# Tuning a nanobody against vitellogenin-6

The starting design is a 123-residue nanobody that rests its CDR2 and CDR3 loops on a patch of vitellogenin-6 (vit-6) from Caenorhabditis elegans. Every structure and binding effect here is computed, not measured.

Target sequence: ANCVVKSTKINTFDQVAYRNQFTPCYSVLAKDCGSEKSEPRFVVLMKKINEKKEWKNVKVVYGENEIEMYKTEEGLICRVNGEEIEYQPESEIEKKQYNIIWLNKNTLKFDSDDVTVQFDGVNARIHLSALYRNQQCGLCGHYDNEKETEFYDAENQENTIPKFAKSYLYKDSKCN

Starting nanobody: AVQLQASGGGFVQPGGSLRLSCAASGFTFSEYAMGWFRQAPGKEREFVSAIRSSGGYTYYADSVKGRFTISRDNSKNTVYLQMNSLRAEDTATYYCAASHYWPLREYSTYDYWGQGTQVTVSS

Modelled complex:
């Protein structure tokens, strides 16, 4: 299943489309919700990083690793646990549990058995294996093949779209 | 009221060891990730280590990996930082912090902060 995240529109894993505005605060796009709240295997976060441009920062928390991808004037940057990774055409950086792949100078892919995140600095595409059916939550919905429950918030309560989106948005004190 | 009380700092010679403790109250400790940050005079506060709420995942800055070990005891509401093979560049005020959010390497993610404890490594 794929979730497509654009600057003002999200198409969820269950193919429900809605409008969303990103802010300088992180929003949770997709999270492993089959584990206890504090122990997800993955968390995918996105925030806006420039008021004049639609540039975004994506953070992938995967096990003991934190991968950051974001756009700058010089191009797309990837950091793994704080260390920048150099662009290498048609190459990938292999780790034990995941790969980082430059699809081109302006598009990165984080690839693992659980979650795949493709990002070009503005838009993201998130893929989850069928193993996460009923085990994921976030702005990308619940991946439960149920459109009625797509907008249940982080407390699993039915909400309007603005309240649903706000429940996955970090508080202002967590914004840069 | 939330309190994070860091202790265990002091003066130590290079190559020595210290164990920092951070006792927490005023929130449900077992639901929070805990982190250690440090700040030397004239420098920005930097990430040292973090541990998720159950202790299942741990995070380390490259500069301390292999020398420092983070752990927690949820029955005592306490997080620890065992610091071995200390170097002069480890001299700093060490702060513990708690977060209900990700990512854990970022200072701004953390909700609650302790007052800090001084670690000085000098010959």
């Amino acid at each position: 299943a794929n979730c497509v995240v654009k600057s003002t529109k999200i198409n969820t894993f269950d193919q429900v489309a809605y409008r969303n505005q990103f802010t300088p605060c992180y929003s949770v796009l997709a999270k492993d919700c089959g584990s206890e709240k504090s122990e997800p295997r993955f968390v995918v976060l996105m925030k806006k990083i420039n008021e004049k441009k639609e540039w975004k920062n994506v953070k992938v928390v995967y096990g003991e690793n934190e991968i950051e991808m974001y756009k700058t004037e010089e191009g797309l940057i990837c950091r793994v646990n704080g260390e920048e990774i150099e662009y290498q055409p048609e190459s990938e950086i292999e780790k034990k549990q995941y790969n980082i792949i430059w699809l081109n100078k302006n598009t990165l892919k984080f690839d693992s058995d659980d979650v795949t995140v493709q990002f070009d600095g503005v838009n993201a595409r998130i893929h989850l294996s069928a193993l996460y059916r009923n085990q994921q939550c976030g702005l990308c919905g619940h991946y439960d093949n149920e459109k009625e429950t797509e907008f249940y918030d982080a407390e699993n309560q039915e909400n309007t779209i603005p309240k649903f989106a706000k429940s996955y948005l970090y508080k202002d004190s967590k914004c840069n | 009221a939330v309190q994070l009380q860091a202790s265990g700092g002091g003066f130590v010679q290079p190559g020595g060891s210290l164990r920092l403790s951070c006792a927490a109250s005023g929130f449900t400790f077992s639901e929070y990730a805990m982190g250690w940050f440090r700040q030397a005079p004239g420098k920005e506060r930097e990430f040292v280590s973090a541990i998720r709420s159950s202790g299942g995942y741990t995070y380390y800055a490259d500069s301390v990996k292999g020398r420092f070990t983070i752990s927690r005891d949820n029955s005592k509401n306490t997080v620890y930082l065992q610091m071995n093979s200390l170097r002069a560049e480890d001299t700093a005020t060490y702060y513990c912090a708690a977060s209900h959010y990700w990512p854990l390497r970022e200072y701004s993610t953390y909700d609650y902060w302790g007052q800090g404890t001084q670690v000085t490594v000098s010959s």

Residues are numbered sequentially along each chain, not by an antibody scheme. CDR2 lies against the target's acidic Glu39 and Glu64. In CDR3, Trp102 nestles among several target side chains, and the backbone just beyond it hydrogen-bonds to the target's Glu66.

## 1. L104F

The binder's Leu104 holds the target's Glu66 through a backbone hydrogen bond. What does an aromatic ring do here?

It brings a large predicted loss, and the nanobody no longer settles into a reliable pose. A rigid, bulky ring may distort the stretch of backbone that meets Glu66.

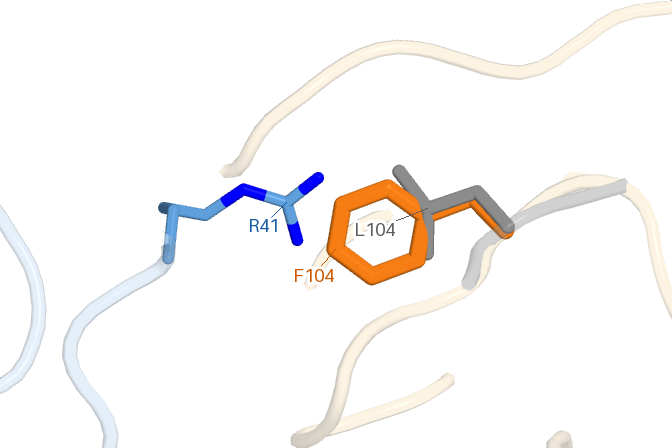
L104F near target Arg41, with the old binder laid onto the new pose, the old side chain in gray, the new in orange and the target in blue. In every panel, a dashed line is a polar contact in that particular model; some don't hold up in repeat predictions, and the text doesn't count them.

## 2. H100E/W102Y

In CDR3, His100 has no steady partner, while Trp102 touches the target's Lys31, Ser38, Pro40, Val43 and Val61 and bonds to Tyr170 through its backbone. How do glutamate and tyrosine compare?

The pair is predicted to weaken binding greatly, leaving no trustworthy pose. Tyrosine plausibly fills less space than tryptophan, though the new charge at 100 may share the blame.

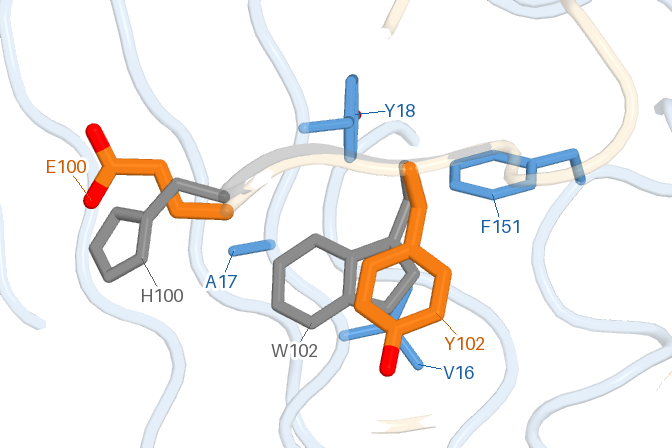
H100E/W102Y, with the old binder overlaid on the new pose near target Val16, Ala17, Tyr18 and Phe151.

## 3. R105Q

The binder's Arg105 lies against the target's Glu66 and Asn81, hydrogen-bonding to both. Can glutamine take its place?

The predicted loss is large, and the placement becomes uncertain. Being shorter and neutral, glutamine probably suits this acidic neighborhood less well. The starting design remains the reference, the best so far.

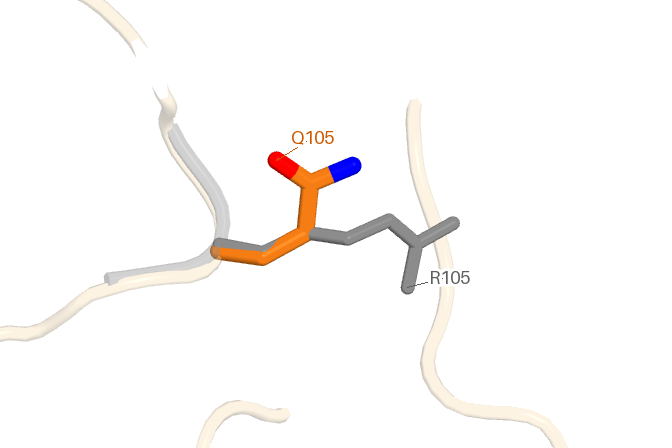
R105Q, with the old binder overlaid on the new pose and no target residue near enough to draw.

## 4. D62K

Asp62, in the binder's framework, sits close to the target's Glu83. What follows from reversing its charge?

The mutation is predicted to strengthen binding and joins the reference. Lys62 rests against Glu83, and the binder's Glu106 now packs against target Tyr26, although Arg105 loses its bond to Asn81. No salt bridge appears, so relief of repulsion is the likely reason.

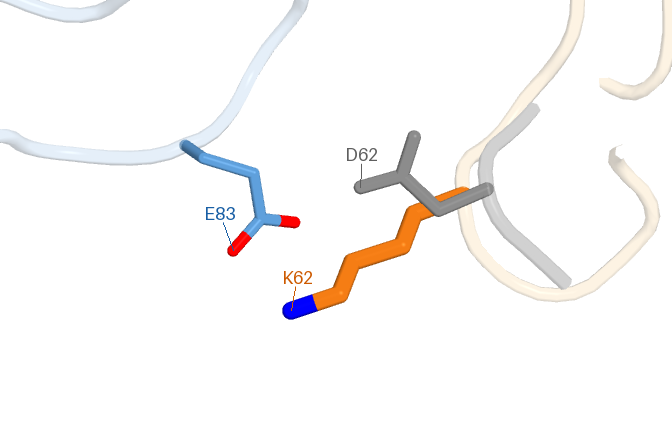
D62K beside target Glu83.

## 5. T58K/S108E

In the new reference, the binder's Thr58 and Ser108 make backbone hydrogen bonds to the target's Glu64 and Lys171, respectively. What if each takes the charge opposite to its partner's?

The result is a predicted loss, so neither is kept. Lys58 retains the backbone bond, Glu108 forms a salt bridge with target Lys174, and Arg105 regains its bond to Asn81. These contacts do not explain the loss.

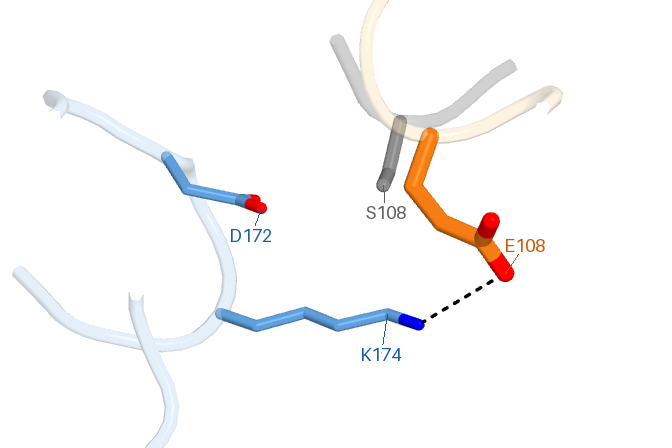
S108E with target Asp172 and Lys174.

## 6. S30D/T58K/S108E

This round repeats that pair and adds an acid at CDR1's Ser30, which has no regular contact. Does the picture change?

A predicted loss is again probable, and the reference stands. Asp30 finds no partner and Lys58 keeps its backbone bond, while Glu108 only grazes the target's Asp172 and Lys174. The binder's Glu106 stops packing against Tyr26, but no single mutation can be blamed.

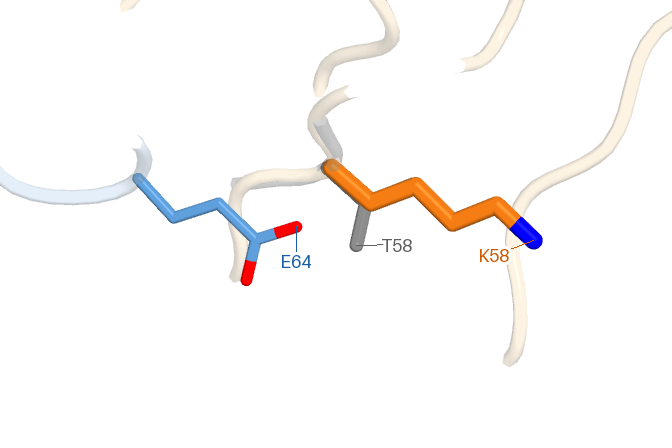
T58K beside target Glu64.

## 7. S30D/E31D/D111Q

The binder's Ser30 and Glu31 lack steady contacts, whereas its Asp111 forms a salt bridge with the target's Lys171. What comes of two aspartates in CDR1 and a neutral amide at 111?

Predicted binding is about unchanged, and the mutations are set aside. CDR1's aspartates stay unengaged, and Gln111 merely brushes target Asp172. The binder's Tyr101 and Tyr107 gain hydrogen bonds to the target's Lys171 backbone and Lys174, perhaps offsetting the lost bridge and a lost bond from binder Ser53 to target Ser38.

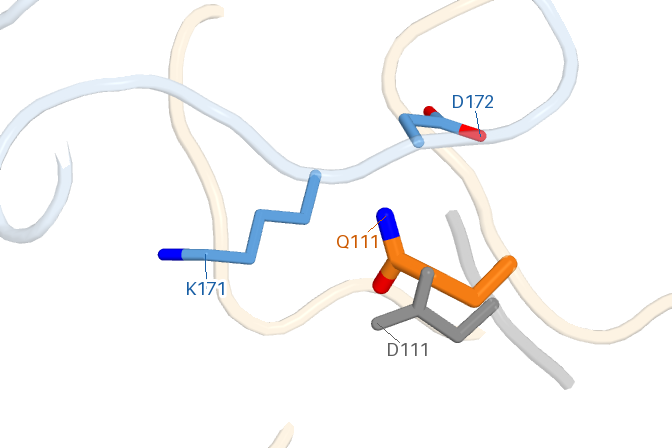
D111Q with target Lys171 and Asp172.

## 8. K62D/Y101F/S108D

The binder's Lys62 touches target Glu83, Tyr101 leans on target Tyr170 and Lys171, and Ser108 bonds to Lys171 through its backbone. How does the design respond to two acids and a ring without its hydroxyl?

It suffers a large predicted loss, with no dependable pose. Undoing round 4 probably restores the repulsion with Glu83. Yet the starting design holds a pose with Asp62, so the other mutations likely contribute.

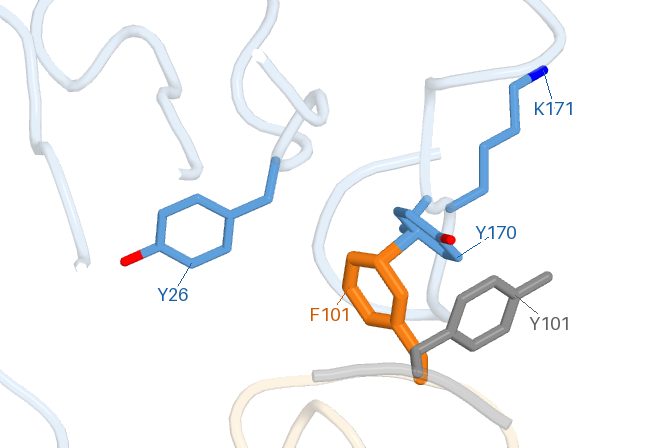
Y101F with target Tyr26, Tyr170 and Lys171.

## 9. T109I

Thr109 in CDR3 only skims the target's Lys171. What happens with isoleucine, similarly branched but larger and nonpolar?

A predicted gain makes this the new reference. Ile109 packs against the target's Tyr170 and Lys174, whose ring and hydrocarbon stem plausibly suit a nonpolar neighbor. The binder's Arg105 also gains a salt bridge to Glu66, and its Glu106 no longer sits near the like charge of target Glu68.

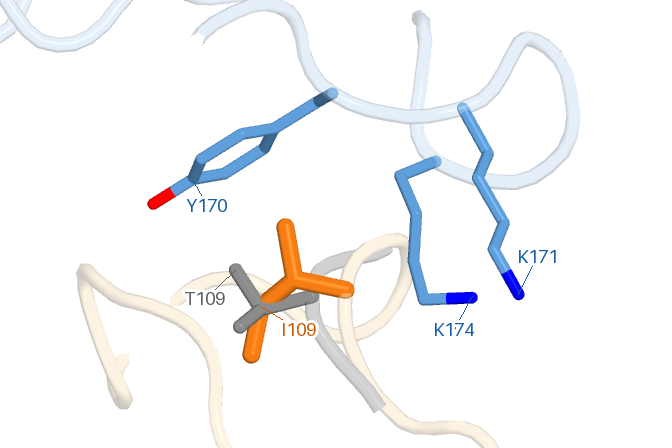
T109I with target Tyr170, Lys171 and Lys174.

## 10. G56S/S108E

The binder's Gly56 hardly reaches target Glu64, and its Ser108 now hydrogen-bonds to target Asn176. What do larger polar residues do at both?

They leave predicted binding much the same and are not kept. Ser56 bonds to target Glu39, and Glu108 both bonds to and lies against Asn176. Meanwhile, the binder's Arg52 loses a salt bridge to Glu39 and Ile109 comes off Lys174, so the changes may cancel.

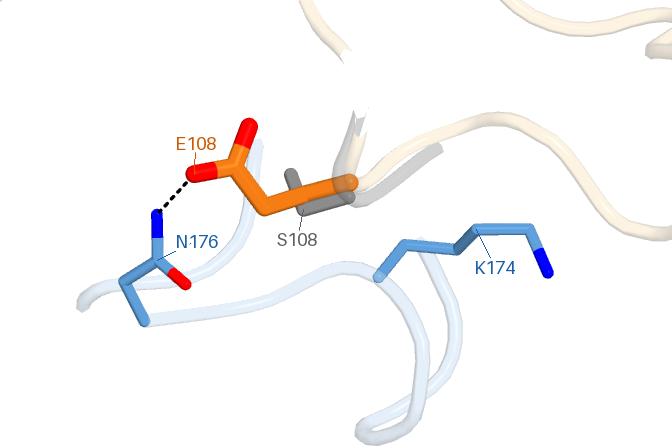
S108E with target Lys174 and Asn176.

## 11. T58K

The binder's Thr58 now bonds to target Glu64 through both backbone and side chain. How does lysine fare on its own?

There is no clear predicted change, so threonine stays. Lys58 keeps only the backbone bond, and Arg52 again loses its bridge to Glu39. Placing opposite charges near each other does not ensure that they pair.

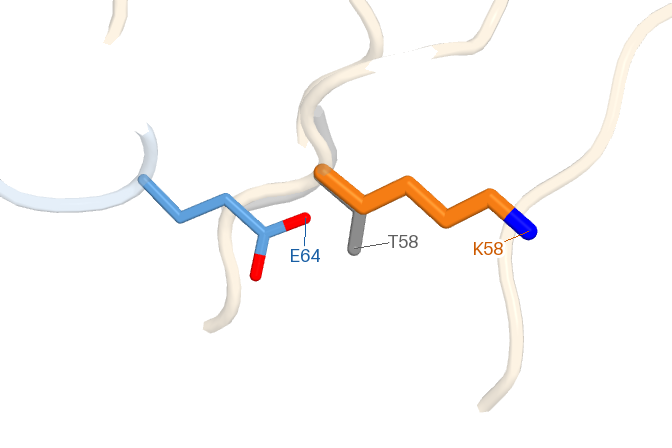
T58K beside target Glu64.

## 12. T58R/L104M

With its Thr58 bonded to target Glu64 and its Leu104 backbone to Glu66, how does the binder take to arginine and methionine?

Together they are predicted to strengthen binding, and both enter the reference. Each keeps its backbone bond, and the binder's Tyr57 now touches target Glu39. However, Arg52 loses bonds to the target backbone at Pro40 and Gly63, and Arg105 packs less against Glu66. Flexible methionine may fit where phenylalanine does not, but the contacts neither explain the gain nor assign it to one mutation.

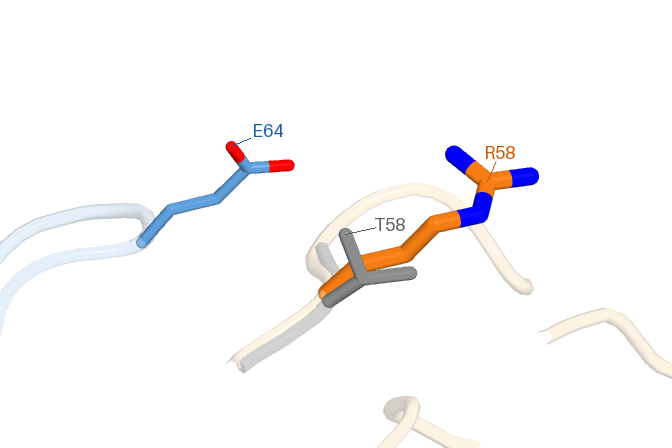
T58R beside target Glu64.

## 13. R52D

Arg52 in CDR2 lies along the target's Glu39 and forms a salt bridge with it. What does reversing this charge do?

It is predicted to weaken binding sharply and is dropped. No convincing pose remains, most likely because aspartate replaces attraction to Glu39 with repulsion.

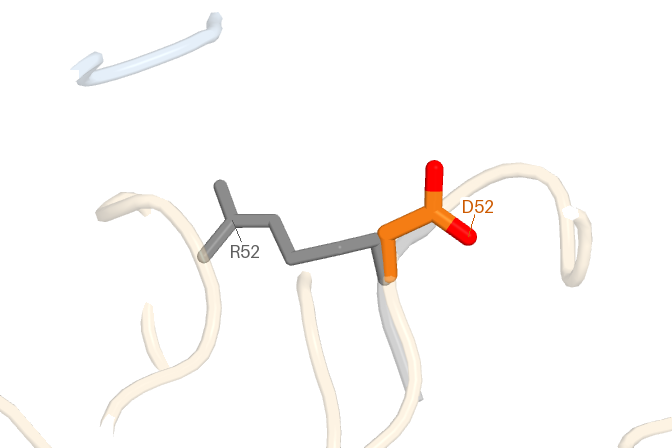
R52D, with the old binder overlaid on the new pose and no target residue near enough to draw.

## 14. S108H

The binder's Ser108 now rests against the target's Asn176. Does a histidine ring make a difference?

Predicted binding stays about level, and serine remains. His108 lies on target Lys174 and bonds to its backbone, and the binder's Ser54 and Arg105 add contacts. But Ile109 leaves Tyr170, which may offset those additions.

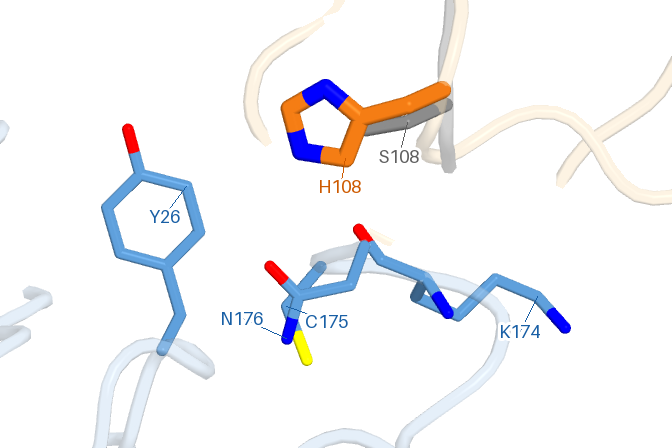
S108H with target Tyr26, Lys174, Cys175 and Asn176.

## What this target wants

The best design comes from round 12 and carries T58R/D62K/L104M/T109I, a large predicted gain over the start with a confidently modelled interface.

Final nanobody: AVQLQASGGGFVQPGGSLRLSCAASGFTFSEYAMGWFRQAPGKEREFVSAIRSSGGYRYYAKSVKGRFTISRDNSKNTVYLQMNSLRAEDTATYYCAASHYWPMREYSIYDYWGQGTQVTVSS

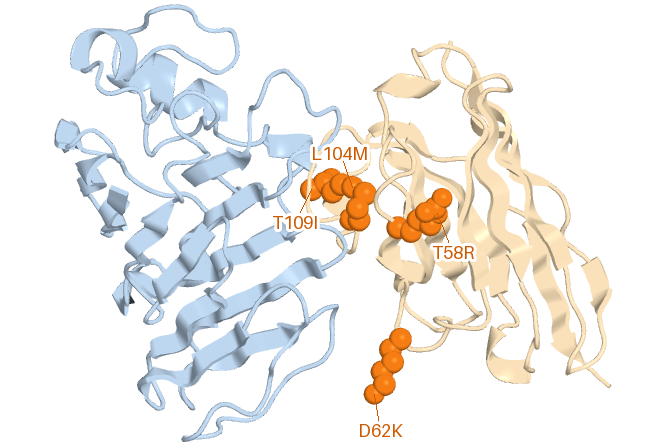
The final complex, with the target pale blue, the binder pale orange and the side chains that differ from the start as orange spheres.

The predictions favor positive binder residues at particular target acids: Arg52 at Glu39, Arg105 at Glu66 and Lys62 beside Glu83. They also favor nonpolar packing, with the binder's Trp102 against target Lys31, Pro40, Val43 and Val61, and its Tyr101 and Ile109 against Tyr170. Binder positions 58 and 104 hold Glu64 and Glu66 through their backbones, with arginine and methionine favored as a pair.

The predictions argue against acids at binder positions 52 and 62, phenylalanine at 104, glutamine at 105 and, less certainly, a smaller ring at 102. No design with a mutation in CDR1 or at 108 shows a predicted gain, even when it forms new contacts.